User: What is the target, and where does the binder sit on it?

Reply: The target is the ribonuclease VapC from Halobacteria. The site combines a helical surface with neighboring loops, and the binder is a 64-residue minibinder that faces it with two helices. All structures and binding outcomes here come from computation, not measurement.

User: Here is the target sequence: MYCPDTNFLIDYVDTEREASEDAKALLESNPDRAYRIPSVALFEVLRGGARLRGAAGVADLIEQLDWADHLPLTPPAAREAVLVDGELETSGQKINLGDVLIAGTVREASGTIVTRDSHFANVDGLDVKRY

And here is the starting binder: MTDEEFRRELAELLPIVRAILERSTGPSARKIGSAFEDAFYIFDDDGAEAAQPALDRLRELLAQ

Computed backbone of the complex, before any changes:
């Protein structure tokens, strides 16, 4: 299954971004894949809509993202994220908390993270799809 | 500028950006909204120094 990160979701919804067409092309080229949005990635994209347009912004974004199911931040996912954080700290490759939580959620589910950020390649045992 | 000063500038600009977006869905308004969110996301991830070019871009758009 493909699990989009925050930047993928922002690229998908924001037509002013250079990568917007690349994000849309990924979905169009992979129509039979299961897509599941990690809870933290969903929060981060919805927060932007809420900031600019309140509840209407959130509702519009939920509708635009209706092609995906969700990947919850469960206790097992949180445990996996803690392991990712420690592994990256040990190798001197720390990433921000949001990305740690996303990586742990996707790795726990044995998913593939869909991202254009190179930092996720530093997470051992995490499958990465670039766009 | 400091992270605290940057955050204050975004907070001051936010109501201006919201007002623009409430009145328009055209290309100029979309660019302004996108630029504001870029500044916020880069600031949240990497701090004020990293986000300064995005804030500068937003101010240029608002001056038009």
């Amino acid at each position: 299954m493909y699990c989009p990160d925050t930047n993928f979701l922002i690229d998908y919804v924001d037509t002013e971004r250079e990568a917007s067409e690349d994000a849309k092309a990924l979905l169009e080229s992979n129509p039979d894949r299961a897509y599941r949005i990690p809870s933290v990635a969903l929060f981060e994209v919805l927060r932007g809509g809420a900031r600019l347009r309140g509840a209407a912004g959130v509702a519009d974004l939920i509708e635009q993202l209706d092609w995906a199911d969700h990947l919850p931040l469960t206790p097992p996912a949180a445990r996996e994220a803690v392991l990712v954080d420690g592994e990256l700290e040990t190798s001197g490759q720390k990433i921000n908390l949001g990305d740690v939580l996303i990586a742990g959620t996707v790795r726990e589910a044995s998913g593939t993270i869909v991202t254009r950020d190179s930092h996720f390649a530093n997470v051992d045992g995490l499958d990465v799809k670039r766009y | 500028m400091t992270d605290e000063e940057f955050r204050r500038e975004l907070a001051e600009l936010l109501p201006i950006v919201r007002a623009i977006l409430e009145r328009s869905t055209g290309p100029s308004a979309r660019k302004i909204g996108s630029a504001f969110e870029d500044a916020f996301y880069i600031f949240d991830d990497d701090g004020a120094e990293a986000a300064q070019p995005a804030l500068d871009r937003l101010r240029e758009l608002l001056a038009q």

How do they meet?

Reply: Binder helix 1 lies against target R51 and L52. Helix 2 covers those too, along with target G48, and reaches polar target residues including D14, E16, R17, R47 and N96. Each mutant is compared with the parent, meaning the best design so far.

User: Binder I42, in helix 2, has no lasting contact with the target. What does I42->R do?

Reply: Predicted affinity is lower, and the parent stays. The arginine makes no lasting contact either. Nearby, binder E37 loses target G48 and sits close to the like-charged target D14, so the effect may be indirect.

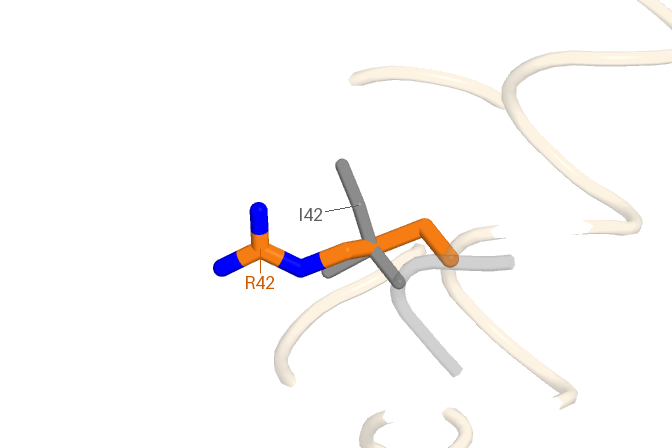
Binder I42->R, with the old side chain gray and the new one orange; target residues are blue in these close-ups, but none is near enough to appear here. Only one of the repeated predictions is pictured each time, with dashes for its possible hydrogen bonds; some don't hold up in repeat predictions, and the text doesn't count them.

User: Binder L14, in helix 1, rests against target R51. What about L14->S?

Reply: This mutant is much less likely to bind, by the model, which finds no reliable placement for it. A small polar serine probably cannot replace leucine's nonpolar contact with the arginine's carbon chain.

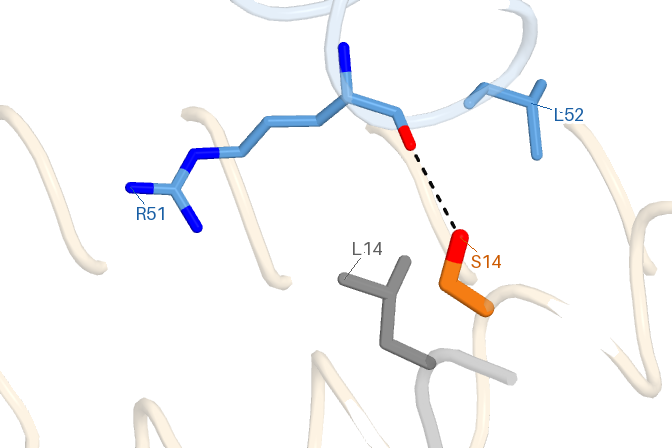
Binder L14->S beside target R51 and L52.

User: And L14->N, at the same contact with target R51?

Reply: It too is predicted to bind far worse, with no dependable arrangement of the complex. Asparagine is closer to leucine in size, so polarity looks like the shared problem. Neither substitution is kept.

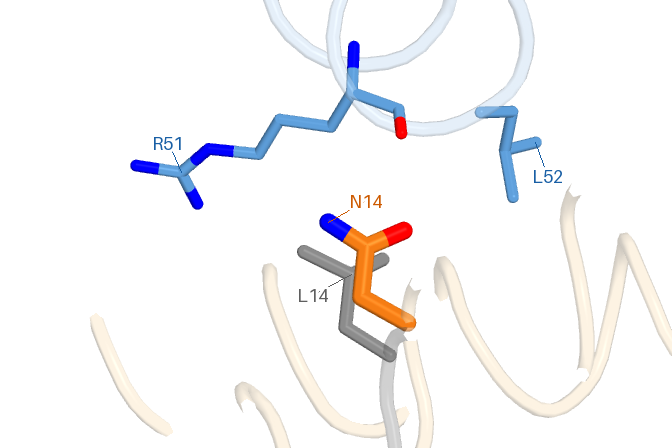
Binder L14->N beside target R51 and L52.

User: Binder D45, in helix 2, hydrogen-bonds to target N96. How does D45->E fare?

Reply: Predicted affinity is much lower, and the binder's position becomes uncertain. The charge is unchanged, so the extra carbon may overshoot N96 or bring the acid too near target D99. The parent keeps D45.

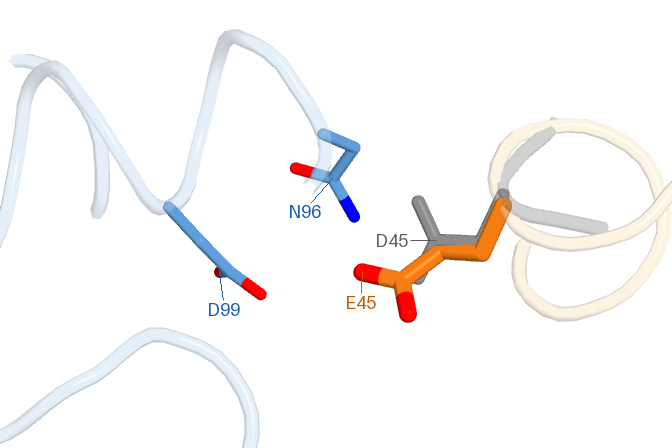
Binder D45->E, overlaid on the parent's pose, with target N96 and D99.

User: Binder E37, in helix 2, lies against target G48, R51 and L52 and forms a salt bridge with R51. What happens with E37->D?

Reply: The mutant is predicted to bind worse and is dropped. Aspartate only grazes G48 and L52, and the salt bridge is gone. It likely leaves a charge in a largely nonpolar spot while filling less of it.

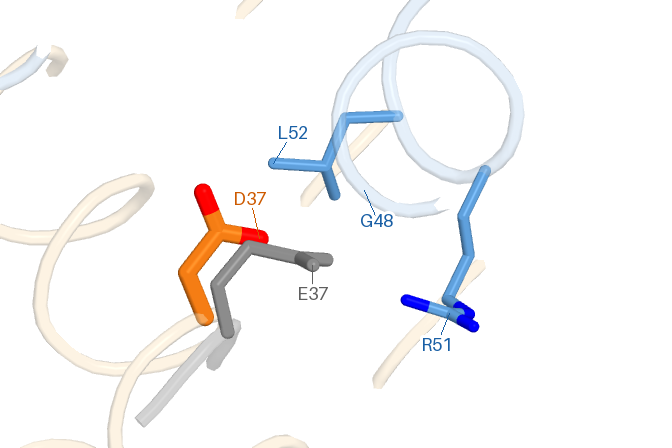
Binder E37->D with target G48, R51 and L52.

User: Binder R7, in helix 1, has no stable target contact, and G33, in helix 2, just brushes target L52. What do R7->D and G33->A do together?

Reply: Predicted affinity is about the same, so the parent stays. D7 forms a salt bridge with target R51, and A33 still only brushes L52. Binder L14 and E37 lose their packing against R51, which may offset the new bridge, but the two substitutions cannot be separated here.

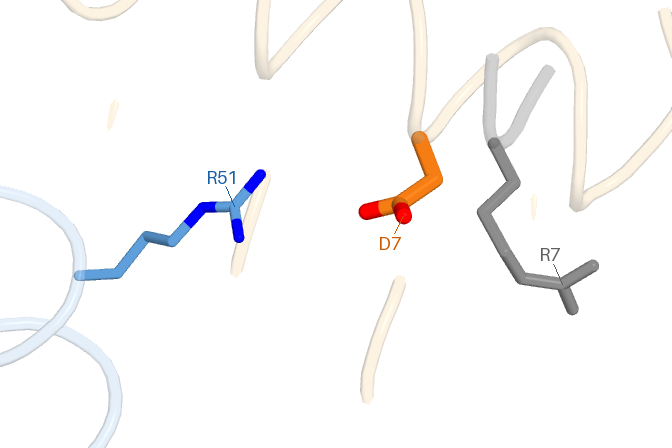
Binder R7->D with target R51.

User: What about E37->L, replacing the glutamate that contacts target G48, R51 and L52?

Reply: Predicted affinity is higher, and this mutant becomes the parent. Leucine sits against G48 and L52 despite giving up the salt bridge, while binder F40 gains contact with target R47 and binder L14 with L52. Glycine has no side chain, so G48 and L52 probably offer a shallow nonpolar patch that suits leucine better than either acid.

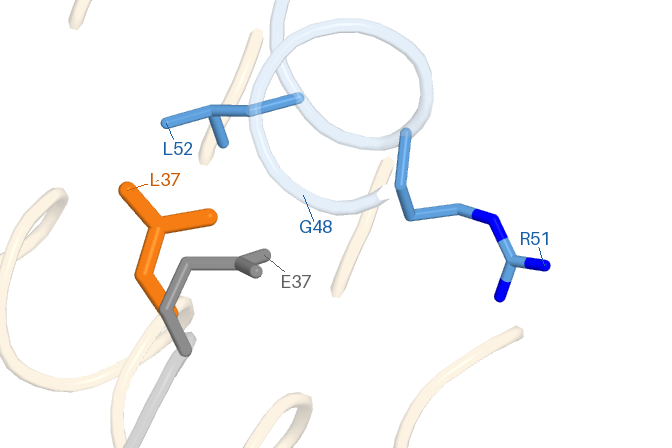
Binder E37->L with target G48, R51 and L52.

User: Binder V17, in helix 1, lightly touches target L52, and K31, in helix 2, now lightly touches target E16. How about V17->E with K31->R?

Reply: The pair is less likely to bind, by the model, and is not kept. E17 presses against L52, R31 still only skims E16, and binder L14 loses target R51. A charge against leucine is a plausible cost, though this mutant cannot isolate it.

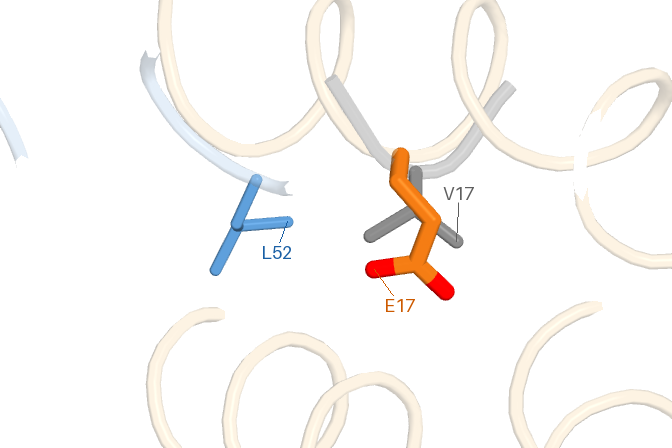
Binder V17->E with target L52.

User: What does R7->D do alone, given that binder R7 makes no lasting target contact?

Reply: It is predicted to bind better, so D7 joins L37 in the parent. The aspartate only grazes target R51, so direct contact explains little. Replacing a positive charge with a negative one near that arginine may help at a distance. The earlier mutant with D7 also had A33 and E37, either of which could have masked a benefit.

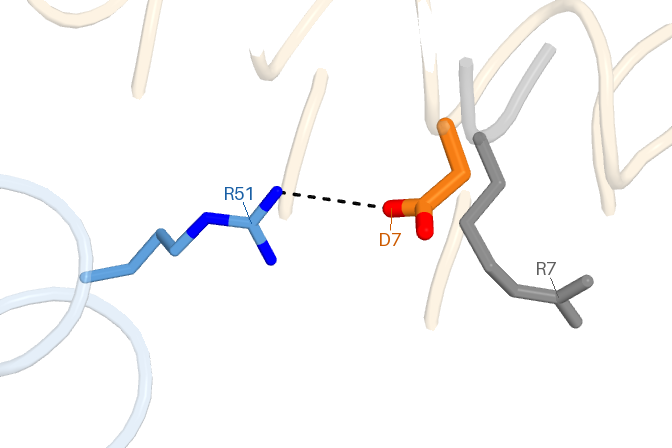
Binder R7->D with target R51.

User: And K31->R alone, where the binder's lysine skims target E16?

Reply: Predicted affinity is essentially unchanged, and K31 stays. Arginine keeps both the charge and the marginal contact. That points toward V17->E as the cost in the earlier pair, although the parent differs.

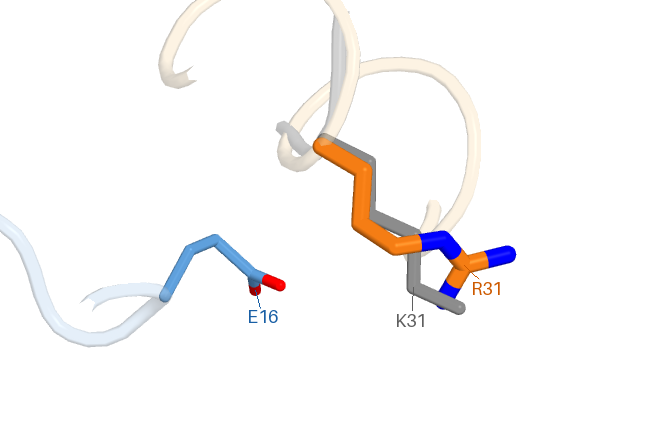
Binder K31->R with target E16.

User: Binder F40, in helix 2, covers target R47, G48 and R51. What comes of F40->D?

Reply: The mutant is predicted to bind far worse and is discarded. D40 touches R51 and forms a salt bridge with it, but loses R47 and G48. Binder R18 also loses a hydrogen bond to the backbone of target L52. One charge pair apparently cannot replace a broad ring lying across this surface.

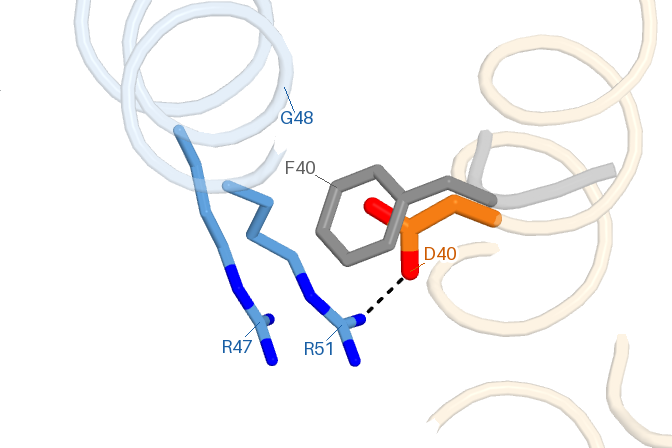
Binder F40->D with target R47, G48 and R51.

User: Binder L37 sits against target G48 and L52. What about L37->I?

Reply: Predicted affinity is lower, so leucine stays. Isoleucine touches the same residues, but binder Y41 rearranges, losing target V45 and gaining hydrogen bonds to the backbone of target E44 and G48. Branching closer to the backbone may fit less well, though the contacts do not settle the reason.

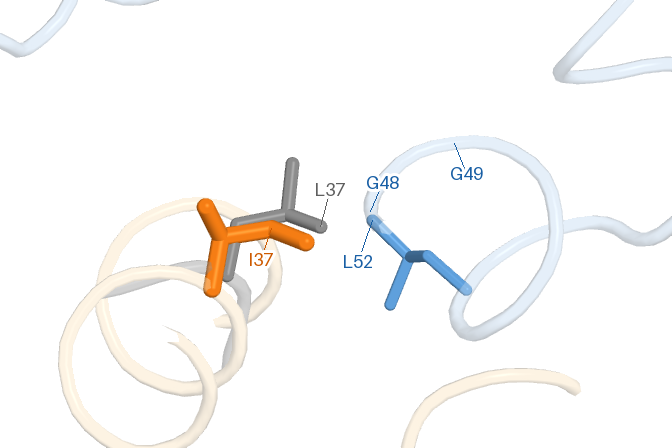
Binder L37->I with target G48, G49 and L52.

User: Binder R18, in helix 1, hydrogen-bonds to the backbone of target R51 and L52 and leans on L52. How does R18->F do?

Reply: It is far less likely to bind, by the model, and has no trustworthy placement. Arginine can donate hydrogen bonds to exposed carbonyls at the end of a target helix. Phenylalanine's ring cannot, which probably explains the loss. R18 stays.

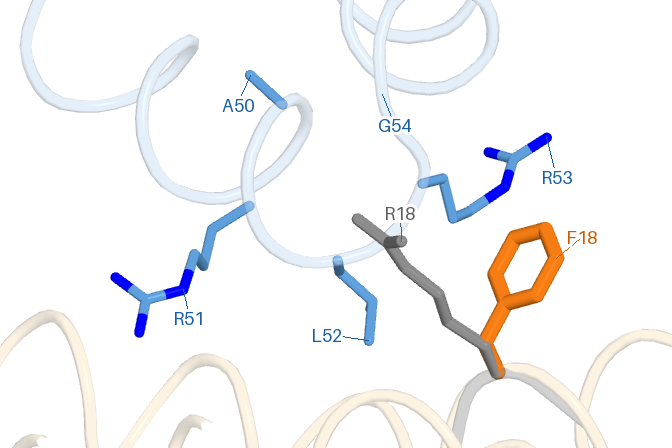
Binder R18->F, overlaid on the parent's pose, with target A50 through G54.

User: Binder R30, in helix 2, lies along target E16 and forms a salt bridge with it. What does R30->W do?

Reply: This mutant is predicted to bind worse and is set aside. Tryptophan hydrogen-bonds to target D14 and touches D14 and L52, but leaves E16. This acidic loop seems to prefer a positive partner to added bulk.

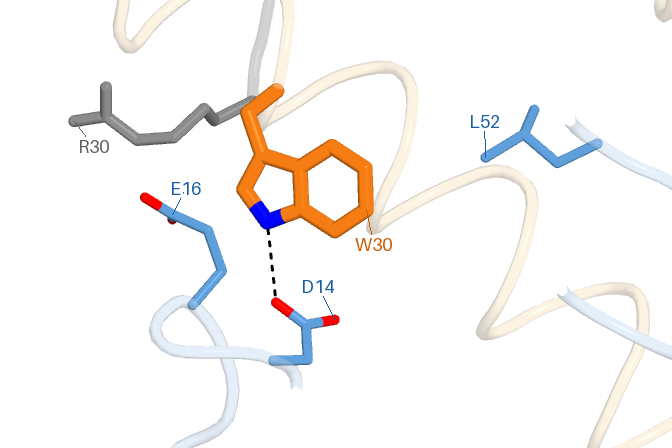
Binder R30->W with target D14, E16 and L52.

User: Binder L14 and, in helix 2, F36 both contact target R51 and L52. What about L14->V with F36->W?

Reply: Predicted affinity is higher, and both enter the parent. V14 touches only L52, while W36 keeps both contacts. Binder V17 settles against L52, and R18 gains target R53 while losing its bond to the R51 backbone. Valine remains nonpolar, unlike serine or asparagine, and may make room for the larger ring, but neither substitution can take the credit alone.

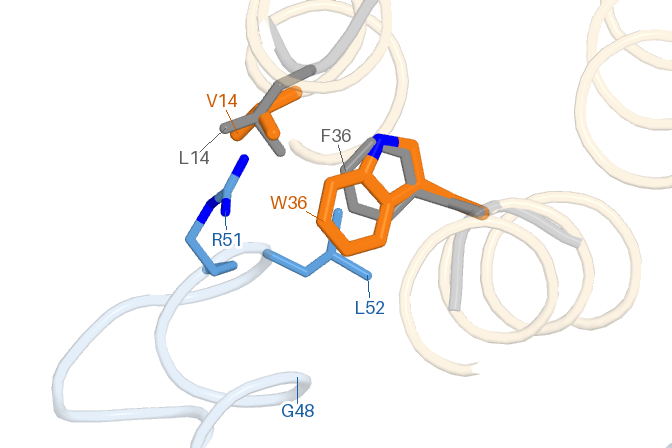
Binder L14->V and F36->W with target G48, R51 and L52.

User: Binder R18 now bonds to the backbone of target L52 and touches R53, while F40 covers target R47, G48 and R51. What do R18->I and F40->W do?

Reply: Together they are predicted to bind much worse, with no reliable docked arrangement, so the parent stays. Isoleucine, like phenylalanine, cannot supply R18's hydrogen bond. Tryptophan might also crowd the surface, but its own effect is unknown.

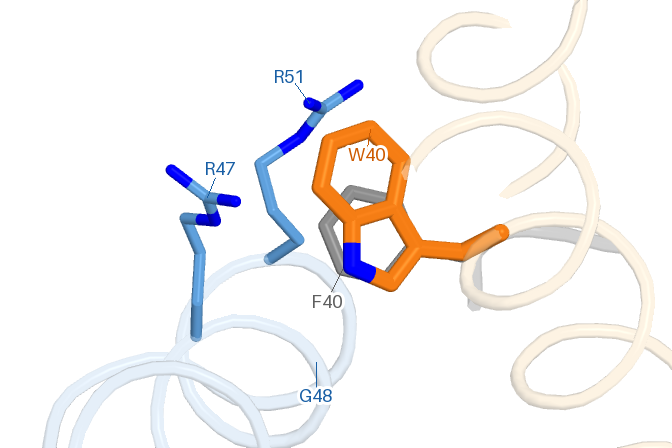
Binder F40->W, overlaid on the parent's pose, with target R47, G48 and R51.

User: Which design is best overall?

Reply: The one carrying R7->D, L14->V, F36->W and E37->L: MTDEEFDRELAELVPIVRAILERSTGPSARKIGSAWLDAFYIFDDDGAEAAQPALDRLRELLAQ

Its predicted affinity is far higher than the starting binder's. Its interface is modelled with confidence and includes a salt bridge from binder D7 to target R51.

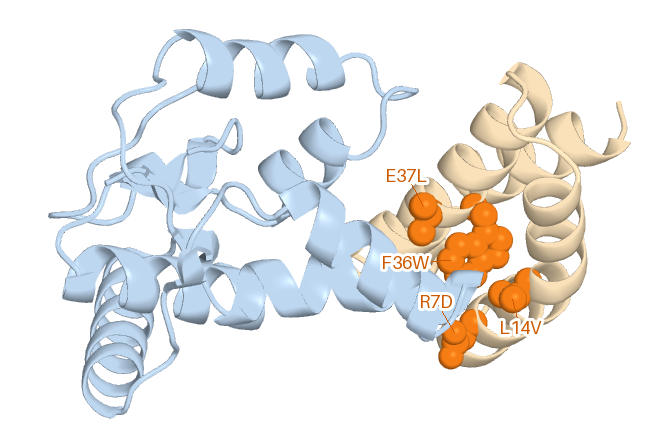
The final complex, with the target pale blue, the binder pale orange and the side chains that differ from the start as orange spheres.

User: What does this target want from a binder?

Reply: The predictions favor nonpolar cover over target G48, L52 and the carbon chains of R47 and R51. On the binder, that means leucine at 37, phenylalanine at 40, and valine at 14 paired with tryptophan at 36, supported by V17 and L21.

Around that patch, they favor binder R18 for the target backbone at L52, R30 for target E16, the short D45 for target N96, and D7 near target R51. Binder S34, D38, Y41 and D44 also contact the target, but no mutant tests them.

They disfavor polar residues at binder position 14, acids at 37, 40 and probably 17, isoleucine at 37, a longer acid at 45, arginine at 42, and nonpolar replacements for R18 or R30. Within the central patch, well-fitted nonpolar contact appears to matter more than a salt bridge.